# Reading a minibinder's interface with a VWA domain

The starting design is a 73-residue minibinder against a VWA domain-containing protein from Spirochaetales. Its second helix lies along a largely hydrophobic surface, while its second strand pairs with the edge of the target's sheet.

Target sequence: MLGEAKGSSLDLVLALDTTRSMKNDMPHLRKQIVPLISKHSSRFSHYRLGLLFYRDYFEEYLVKPFPFVTSLGDIQKSIDRVRVAGGRDIPEAVFEALYSSIHYYNWQAESRLIILIGDAPPHPRPRGKITPEMVYKAAEAAGITINTIILPQ

Starting design: RNILRRLSRDPSGASQVLGLIFINLYERATGEPIDKARFASRLRESPSGRVVTYELTPDDHRRLAEEFERRAQ

Co-folded model of the target and the binder:
Amino acid sequence: MLGEAKGSSLDLVLALDTTRSMKNDMPHLRKQIVPLISKHSSRFSHYRLGLLFYRDYFEEYLVKPFPFVTSLGDIQKSIDRVRVAGGRDIPEAVFEALYSSIHYYNWQAESRLIILIGDAPPHPRPRGKITPEMVYKAAEAAGITINTIILPQ
Amino acid sequence: RNILRRLSRDPSGASQVLGLIFINLYERATGEPIDKARFASRLRESPSGRVVTYELTPDDHRRLAEEFERRAQ
């Protein structure tokens, strides 16, 4: 029996690479991400949107999270304020950003999603204490789905 | 309305990312599965499939554009 369920609740975190190599892509992403979310918003019963910026070790920040908000306008304001900087080498903090995204937020929704956007894949060997296995285990335990999208080079 | 069609015609990396975000949100909202291999030639998954990494290449644009056009129909 097909039922149209106006869907589950959504907790969505956007983890954005804010290193300088993102300079050419960030304006397009900033302009378009919130409108994309808006086009899907009627399919969820309610939603919260988190934002987390990441760079790399020895930068101004490794991760910089912002609490969940329920307003598309508030998320757009936070994205509009992002500045790209740093980035001395290929960013390696992907798993750190994912681990921080899992543990910083008080995930409550039925659907829990992290979308990470960056321009470099994670290093095959972690530079810090966060391993891929730690992220996989934490995501599974919290029921969080993670889609990491690395821009073409 | 046909954001995927517009994105399919823009070869930029940002357009590819935006299209993937659109499709992932659609999947979460509707429960329809997606074939992740259609979107990226370099894909990594956790053992459970819950964590997926799409490492896009310039050649993946053609594959993504075809899928975006198909979904825009």

All structures and effects on binding described here come from prediction, with no laboratory measurement behind them. Each candidate is compared with the working design, the best so far, which changes only where stated.

## The edge strand and the helical face

What does V51T, in the binder's strand 2, do?

Result: It is predicted to be neutral. Threonine keeps valine's contacts with target Tyr136 and Ile146, probably because it has much the same branched shape.

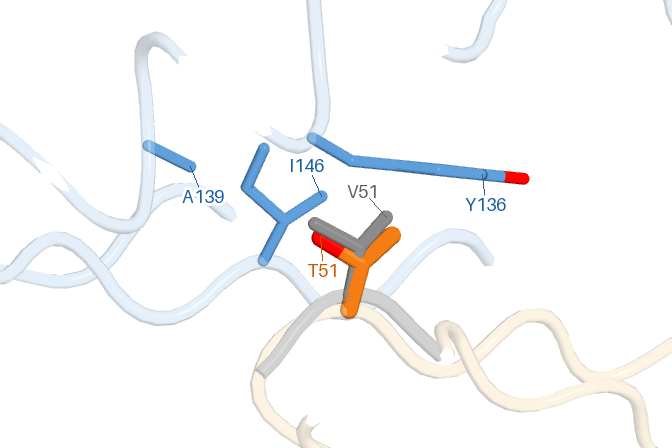
V51T beside target Tyr136, Ala139 and Ile146, with the old side chain gray, the new one orange and target residues blue. Throughout, dashed lines are the polar contacts of just the one model drawn; the text follows the consensus of the predictions, so the two can differ.

How does L18H, in helix 2, fare?

Result: It is predicted to weaken binding greatly. Leucine touches target Leu29, Gln32, Ile33 and Leu36. Histidine hydrogen-bonds to Gln32 but loses Leu29 and Ile33, and the binder shifts. A polar ring seems ill suited to this greasy patch.

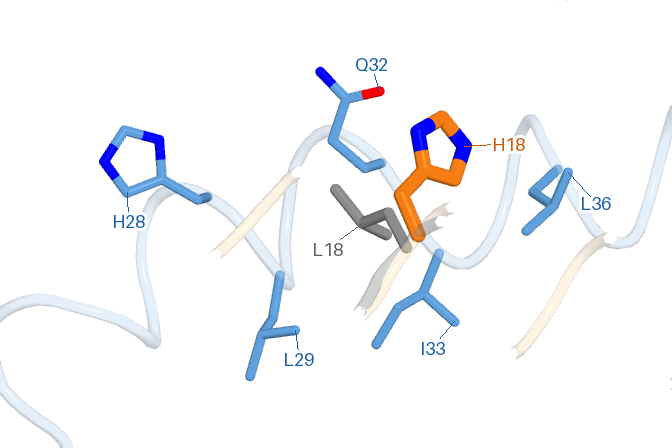
L18H with target Leu29, Gln32, Ile33 and Leu36.

What follows from P58T, in helix 3?

Result: The candidate is inferior by the score. Both residues only graze target Pro152, so direct contact explains little. Proline may help set the start of the helix.

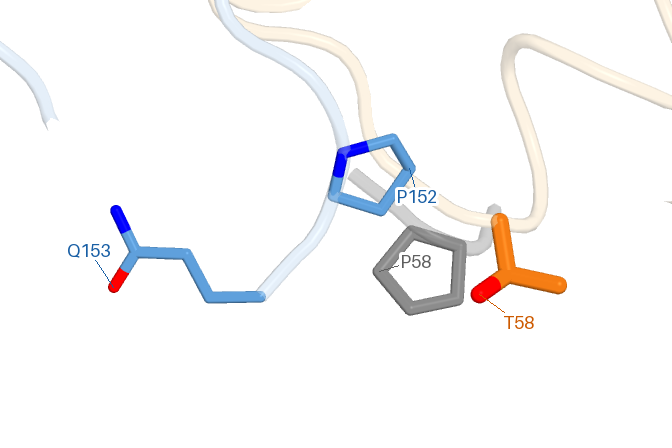
P58T near target Pro152 and Gln153.

What happens when R6Y in helix 1 accompanies L25E in helix 2?

Result: The pair is predicted to destabilize the complex. Tyrosine preserves arginine's hydrogen bond to target Gln32. Glutamate keeps leucine's contact with target His40 but loses Ile37, and the pose moves. Charge at a hydrophobic site is a plausible cost, though the two effects cannot be separated.

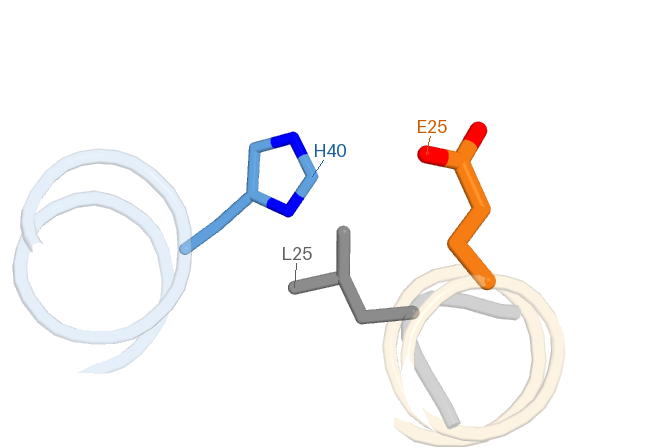
L25E beside target His40, with the old binder laid onto the new pose.

What is the effect of R50S, in the loop before strand 2?

Result: Predicted binding is essentially unchanged. Serine gives up arginine's salt bridge to target Glu140 and its contacts with Ala139, Gly143 and Ile144. The backbone bond to target Ile146 survives, suggesting that the main chain matters more here.

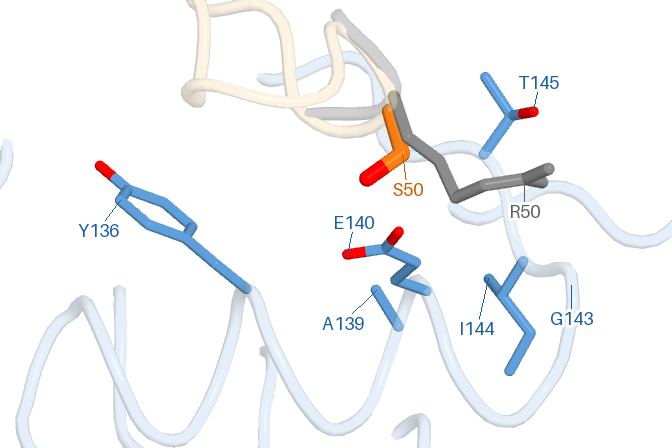
R50S with target Ala139, Glu140, Gly143 and Ile144.

And L56Y, just after strand 2?

Result: It is predicted to be strongly deleterious. Tyrosine retains the backbone bond to target Ile150 and contact with Pro152, but loses leucine's packing against Ile149. The ring may be too bulky to settle there.

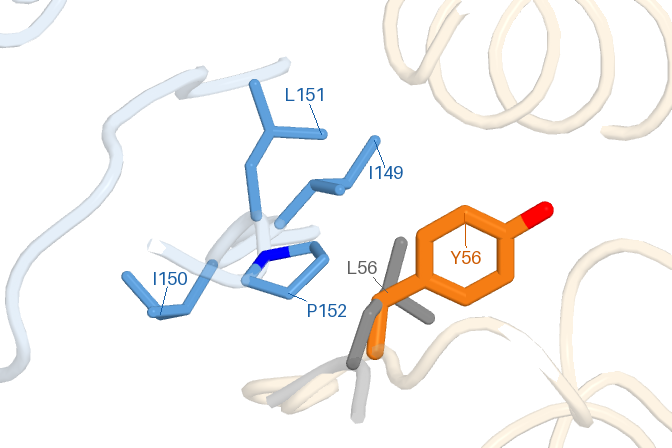
L56Y alongside target Ile149 through Pro152.

## Helix 2 and the neighbouring strand

How does A14P, early in helix 2, compare?

Result: It is predicted to strengthen binding, and joins the working design. Proline keeps alanine's contacts with target His28 and Leu29 and also reaches Asp25. A helix's first turn often accommodates proline, whose ring may add both rigidity and contact surface.

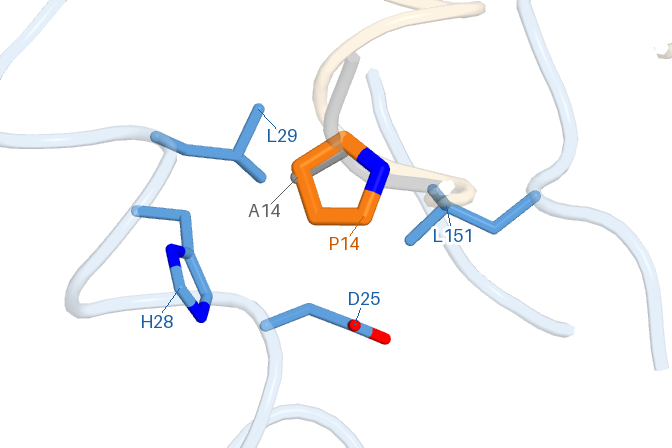
A14P with target Asp25, His28, Leu29 and Leu151.

What does Y54L do in strand 2?

Result: A large destabilization is predicted. Backbone bonds to target Thr148 and Ile150 persist, but tyrosine's packing on Asn147 and Ile149 disappears and the binder shifts. Strand pairing alone appears insufficient to hold the pose.

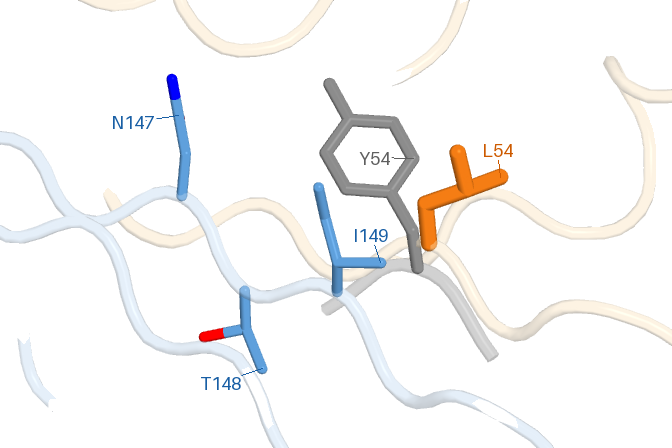
Y54L beside target Asn147, Thr148 and Ile149.

How do L18N and I21W fare together in helix 2?

Result: The candidate is far inferior by the score. Asparagine makes no lasting contact with leucine's hydrophobic patch. Tryptophan trades isoleucine's contact with target Ile115 for Ile33, and the pose changes. A polar residue 18 again coincides with a loss, but tryptophan's share is unknown.

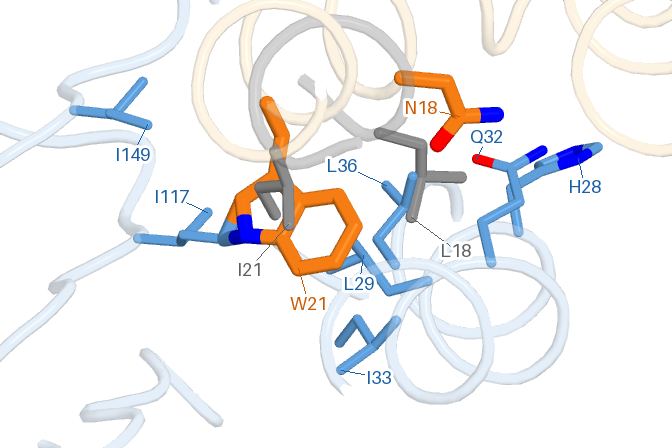
L18N and I21W among target Leu29, Ile33, Leu36 and Ile117, with the old binder laid onto the new pose.

What comes of Q16F, in the same helix?

Result: Predicted binding weakens sharply. Phenylalanine rests against target Pro152, which glutamine only brushes. However, binder Pro14 and Leu18 lose target Leu29, and binder Ile21 loses target Ile117. The new rim contact may unseat the helix.

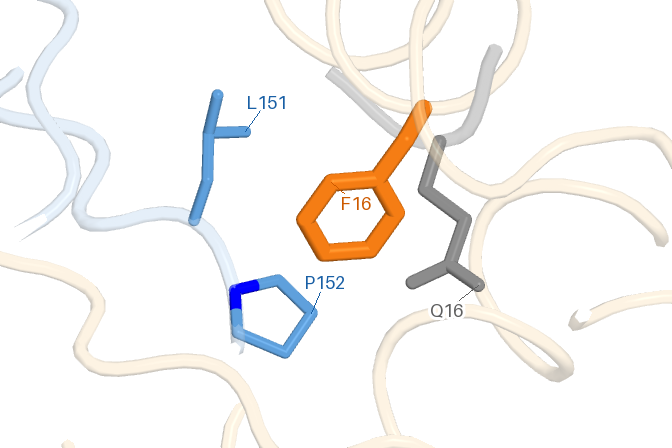
Q16F near target Leu151 and Pro152.

What about V17M, one position along?

Result: This replacement is predicted to destabilize the complex greatly. Methionine keeps valine's contacts with target Ile117, Ile149 and Leu151 and adds Leu29, which binder Pro14 and Leu18 then lose. The longer chain seems to crowd its neighbours out.

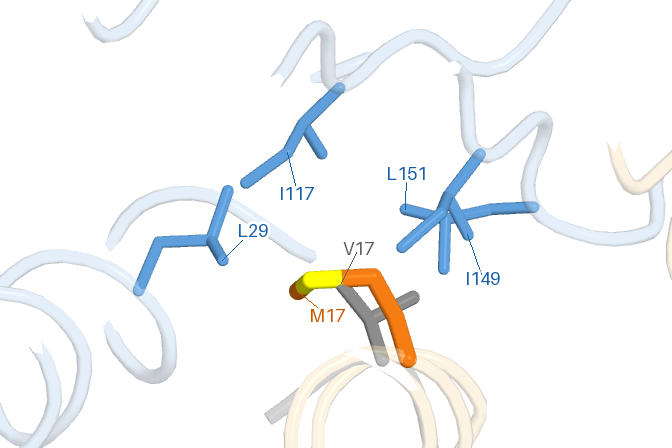
V17M among target Leu29, Ile117, Ile149 and Leu151.

How does L20A, a turn further on, perform?

Result: It is predicted to be highly deleterious. Alanine still touches target Ile149, as leucine does, but binder Val17 loses that residue and binder Pro14 and Leu18 lose target Leu29. Leucine's bulk probably supports the surrounding packing.

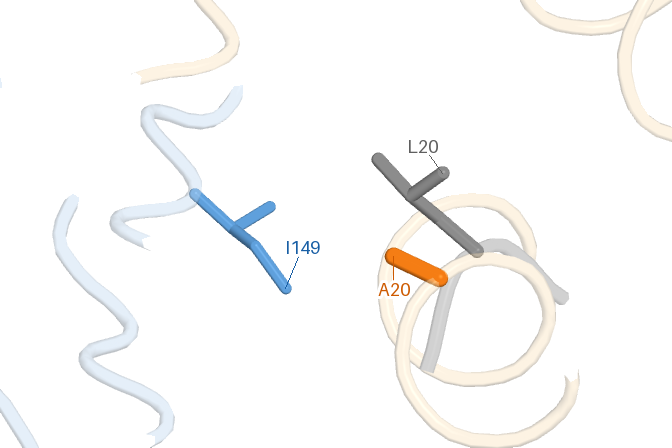
L20A beside target Ile149.

## Strand 2 and its approach loop

What does the charge reversal E55R do in strand 2?

Result: It is predicted to weaken binding. Glutamate only skims target Pro121 and Ile150, and arginine only Ile150. Binder Tyr54 loses target Ile149, but the contacts offer no clear cause.

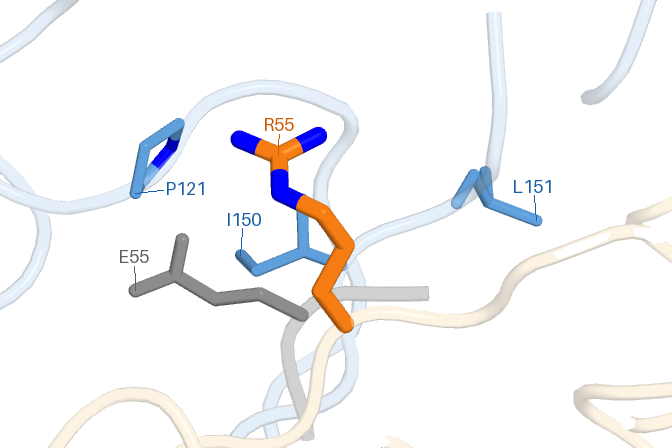
E55R near target Pro121, Ile150 and Leu151.

What is the consequence of S46V, in the preceding loop?

Result: The candidate is far inferior by the score, and the prediction cannot place it reliably. Serine lies against target Tyr136. A branched side chain might disturb the loop, but there are no dependable new contacts to examine.

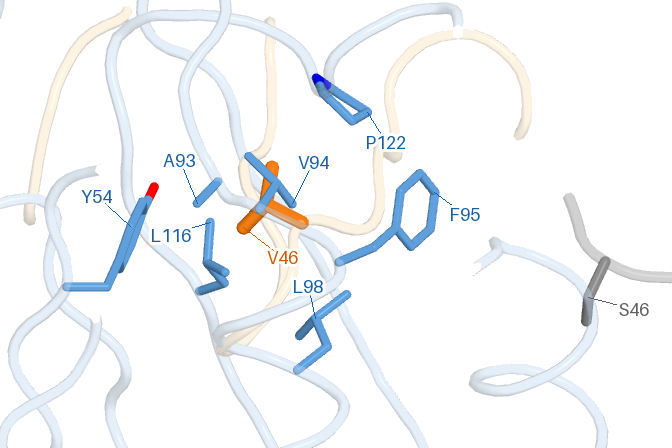
S46V with target Ala93, Val94, Phe95 and Leu98, the variant being laid onto the earlier design's pose.

How does Y54H, back in strand 2, fare?

Result: It is predicted to destabilize the complex. Histidine keeps the backbone bonds and contact with target Ile149, but loses Asn147. Its penalty is smaller than leucine's, suggesting that a flat ring helps and that tyrosine's larger one fits better.

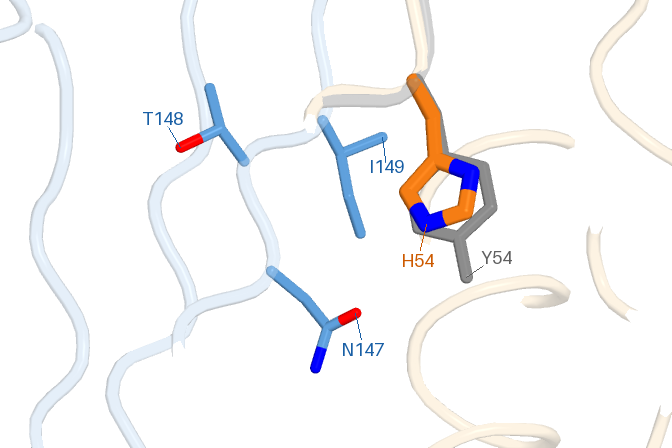
Y54H beside target Asn147, Thr148 and Ile149.

## The middle and C-terminal end of helix 2

What does R28I do near the end of this helix?

Result: It is predicted to be beneficial and is carried forward alongside A14P. Arginine touches target Ser111 and hydrogen-bonds to Thr145. Isoleucine instead nestles against target Phe44, Leu113 and Thr145. Covering this nonpolar surface appears to outweigh the lost hydrogen bond.

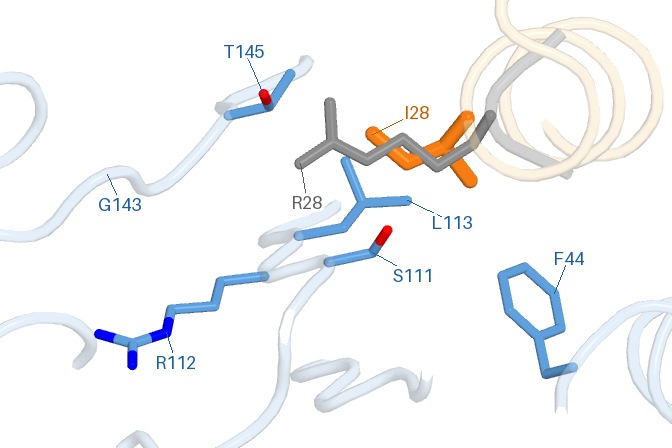
R28I with target Phe44, Ser111, Leu113 and Thr145.

And A29V, next door?

Result: A large loss of binding is predicted. Valine touches target Arg43 and Phe44 just as alanine does, but binder Tyr26 loses target Arg43 and binder Phe22 loses its backbone hydrogen bond with target His40. The extra bulk may wedge the helix away.

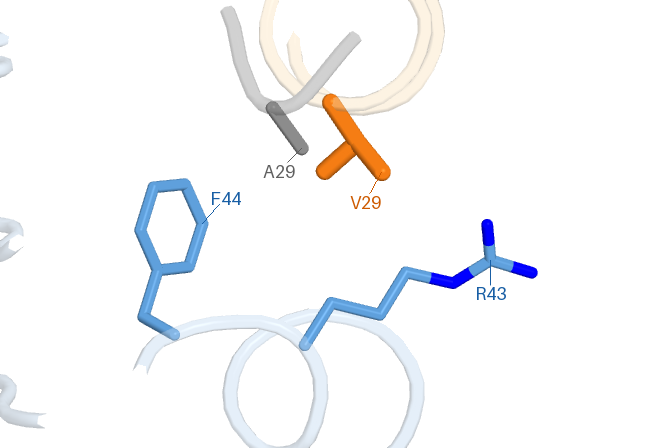
A29V against target Arg43 and Phe44.

What happens with L25A, a turn earlier?

Result: It is predicted to destabilize the complex severely. Alanine touches target His40 but falls short of Ile37, the contact that glutamate also loses. Both cases suggest a need for leucine's hydrophobic reach.

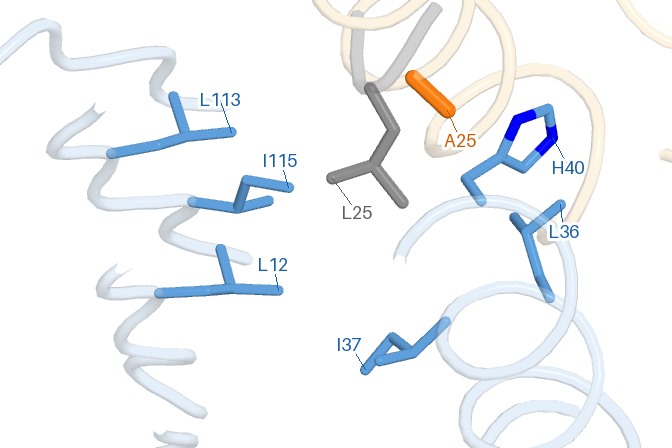
L25A with target Leu36, Ile37 and His40.

How do G19L and Y26D, both in helix 2, fare together?

Result: The pair is superior by the score and enters the working design. Aspartate replaces tyrosine's packing on target His40 and Arg43 with a salt bridge to Arg43. Residue 19 has no steady target contact before or after, though leucine generally favors a helix more than glycine does. Helix 1 also exchanges target Leu36 for contacts with Gln32, Pro35 and Lys39. Either replacement, or both, could account for the gain.

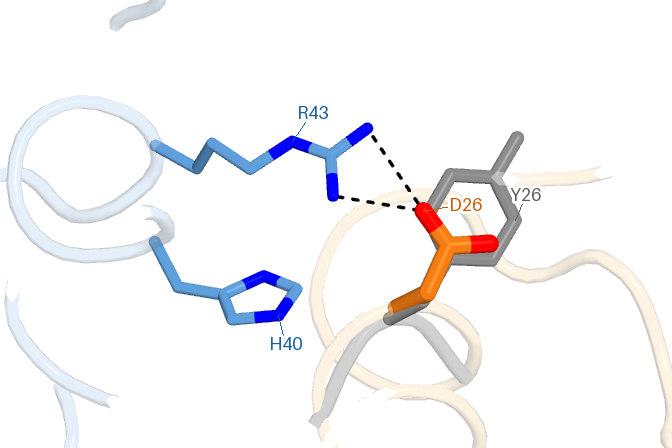
Y26D beside target His40 and Arg43.

## The whole interface

The best design carries A14P, G19L, Y26D and R28I. It is far superior to the start by the score, and its interface is predicted with confidence.

Final design: RNILRRLSRDPSGPSQVLLLIFINLDEIATGEPIDKARFASRLRESPSGRVVTYELTPDDHRRLAEEFERRAQ

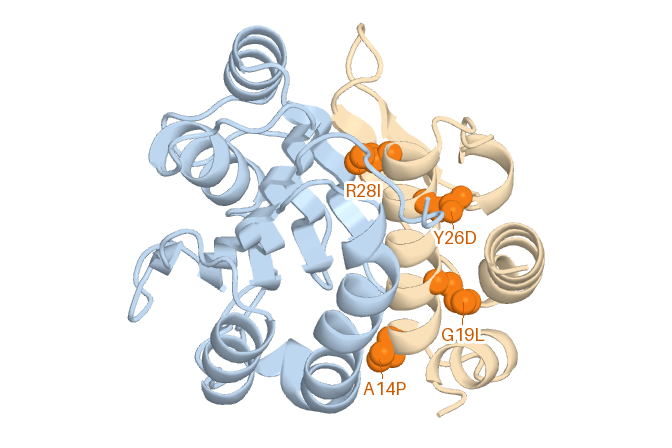
The final complex, with the target pale blue, the binder pale orange and side chains that differ from the start as orange spheres.

The predictions favor a closely fitted hydrophobic face on helix 2. Binder Val17, Leu18, Leu20, Ile21 and Leu25 cover the target's surface from Leu29, Ile33 and Ile37 across to Ile117 and Ile149. Proline suits binder position 14, isoleucine suits 28 beside target Phe44, and 29 is best left as small as alanine. Aspartate at 26 complements target Arg43, although it is tested only together with leucine at 19.

Along the sheet edge, the predictions favor backbone pairing with target Ile146, Thr148 and Ile150, supported by binder Tyr54 and Leu56. They also favor keeping binder Ser46, Glu55 and Pro58, for less clear reasons, while positions 50 and 51 tolerate serine and threonine respectively. The changes they disfavor are polar residues at 18, shortened side chains at 20 and 25, and added bulk at 16, 17, 29 and 56, where even a new contact can come at the expense of the packing around it.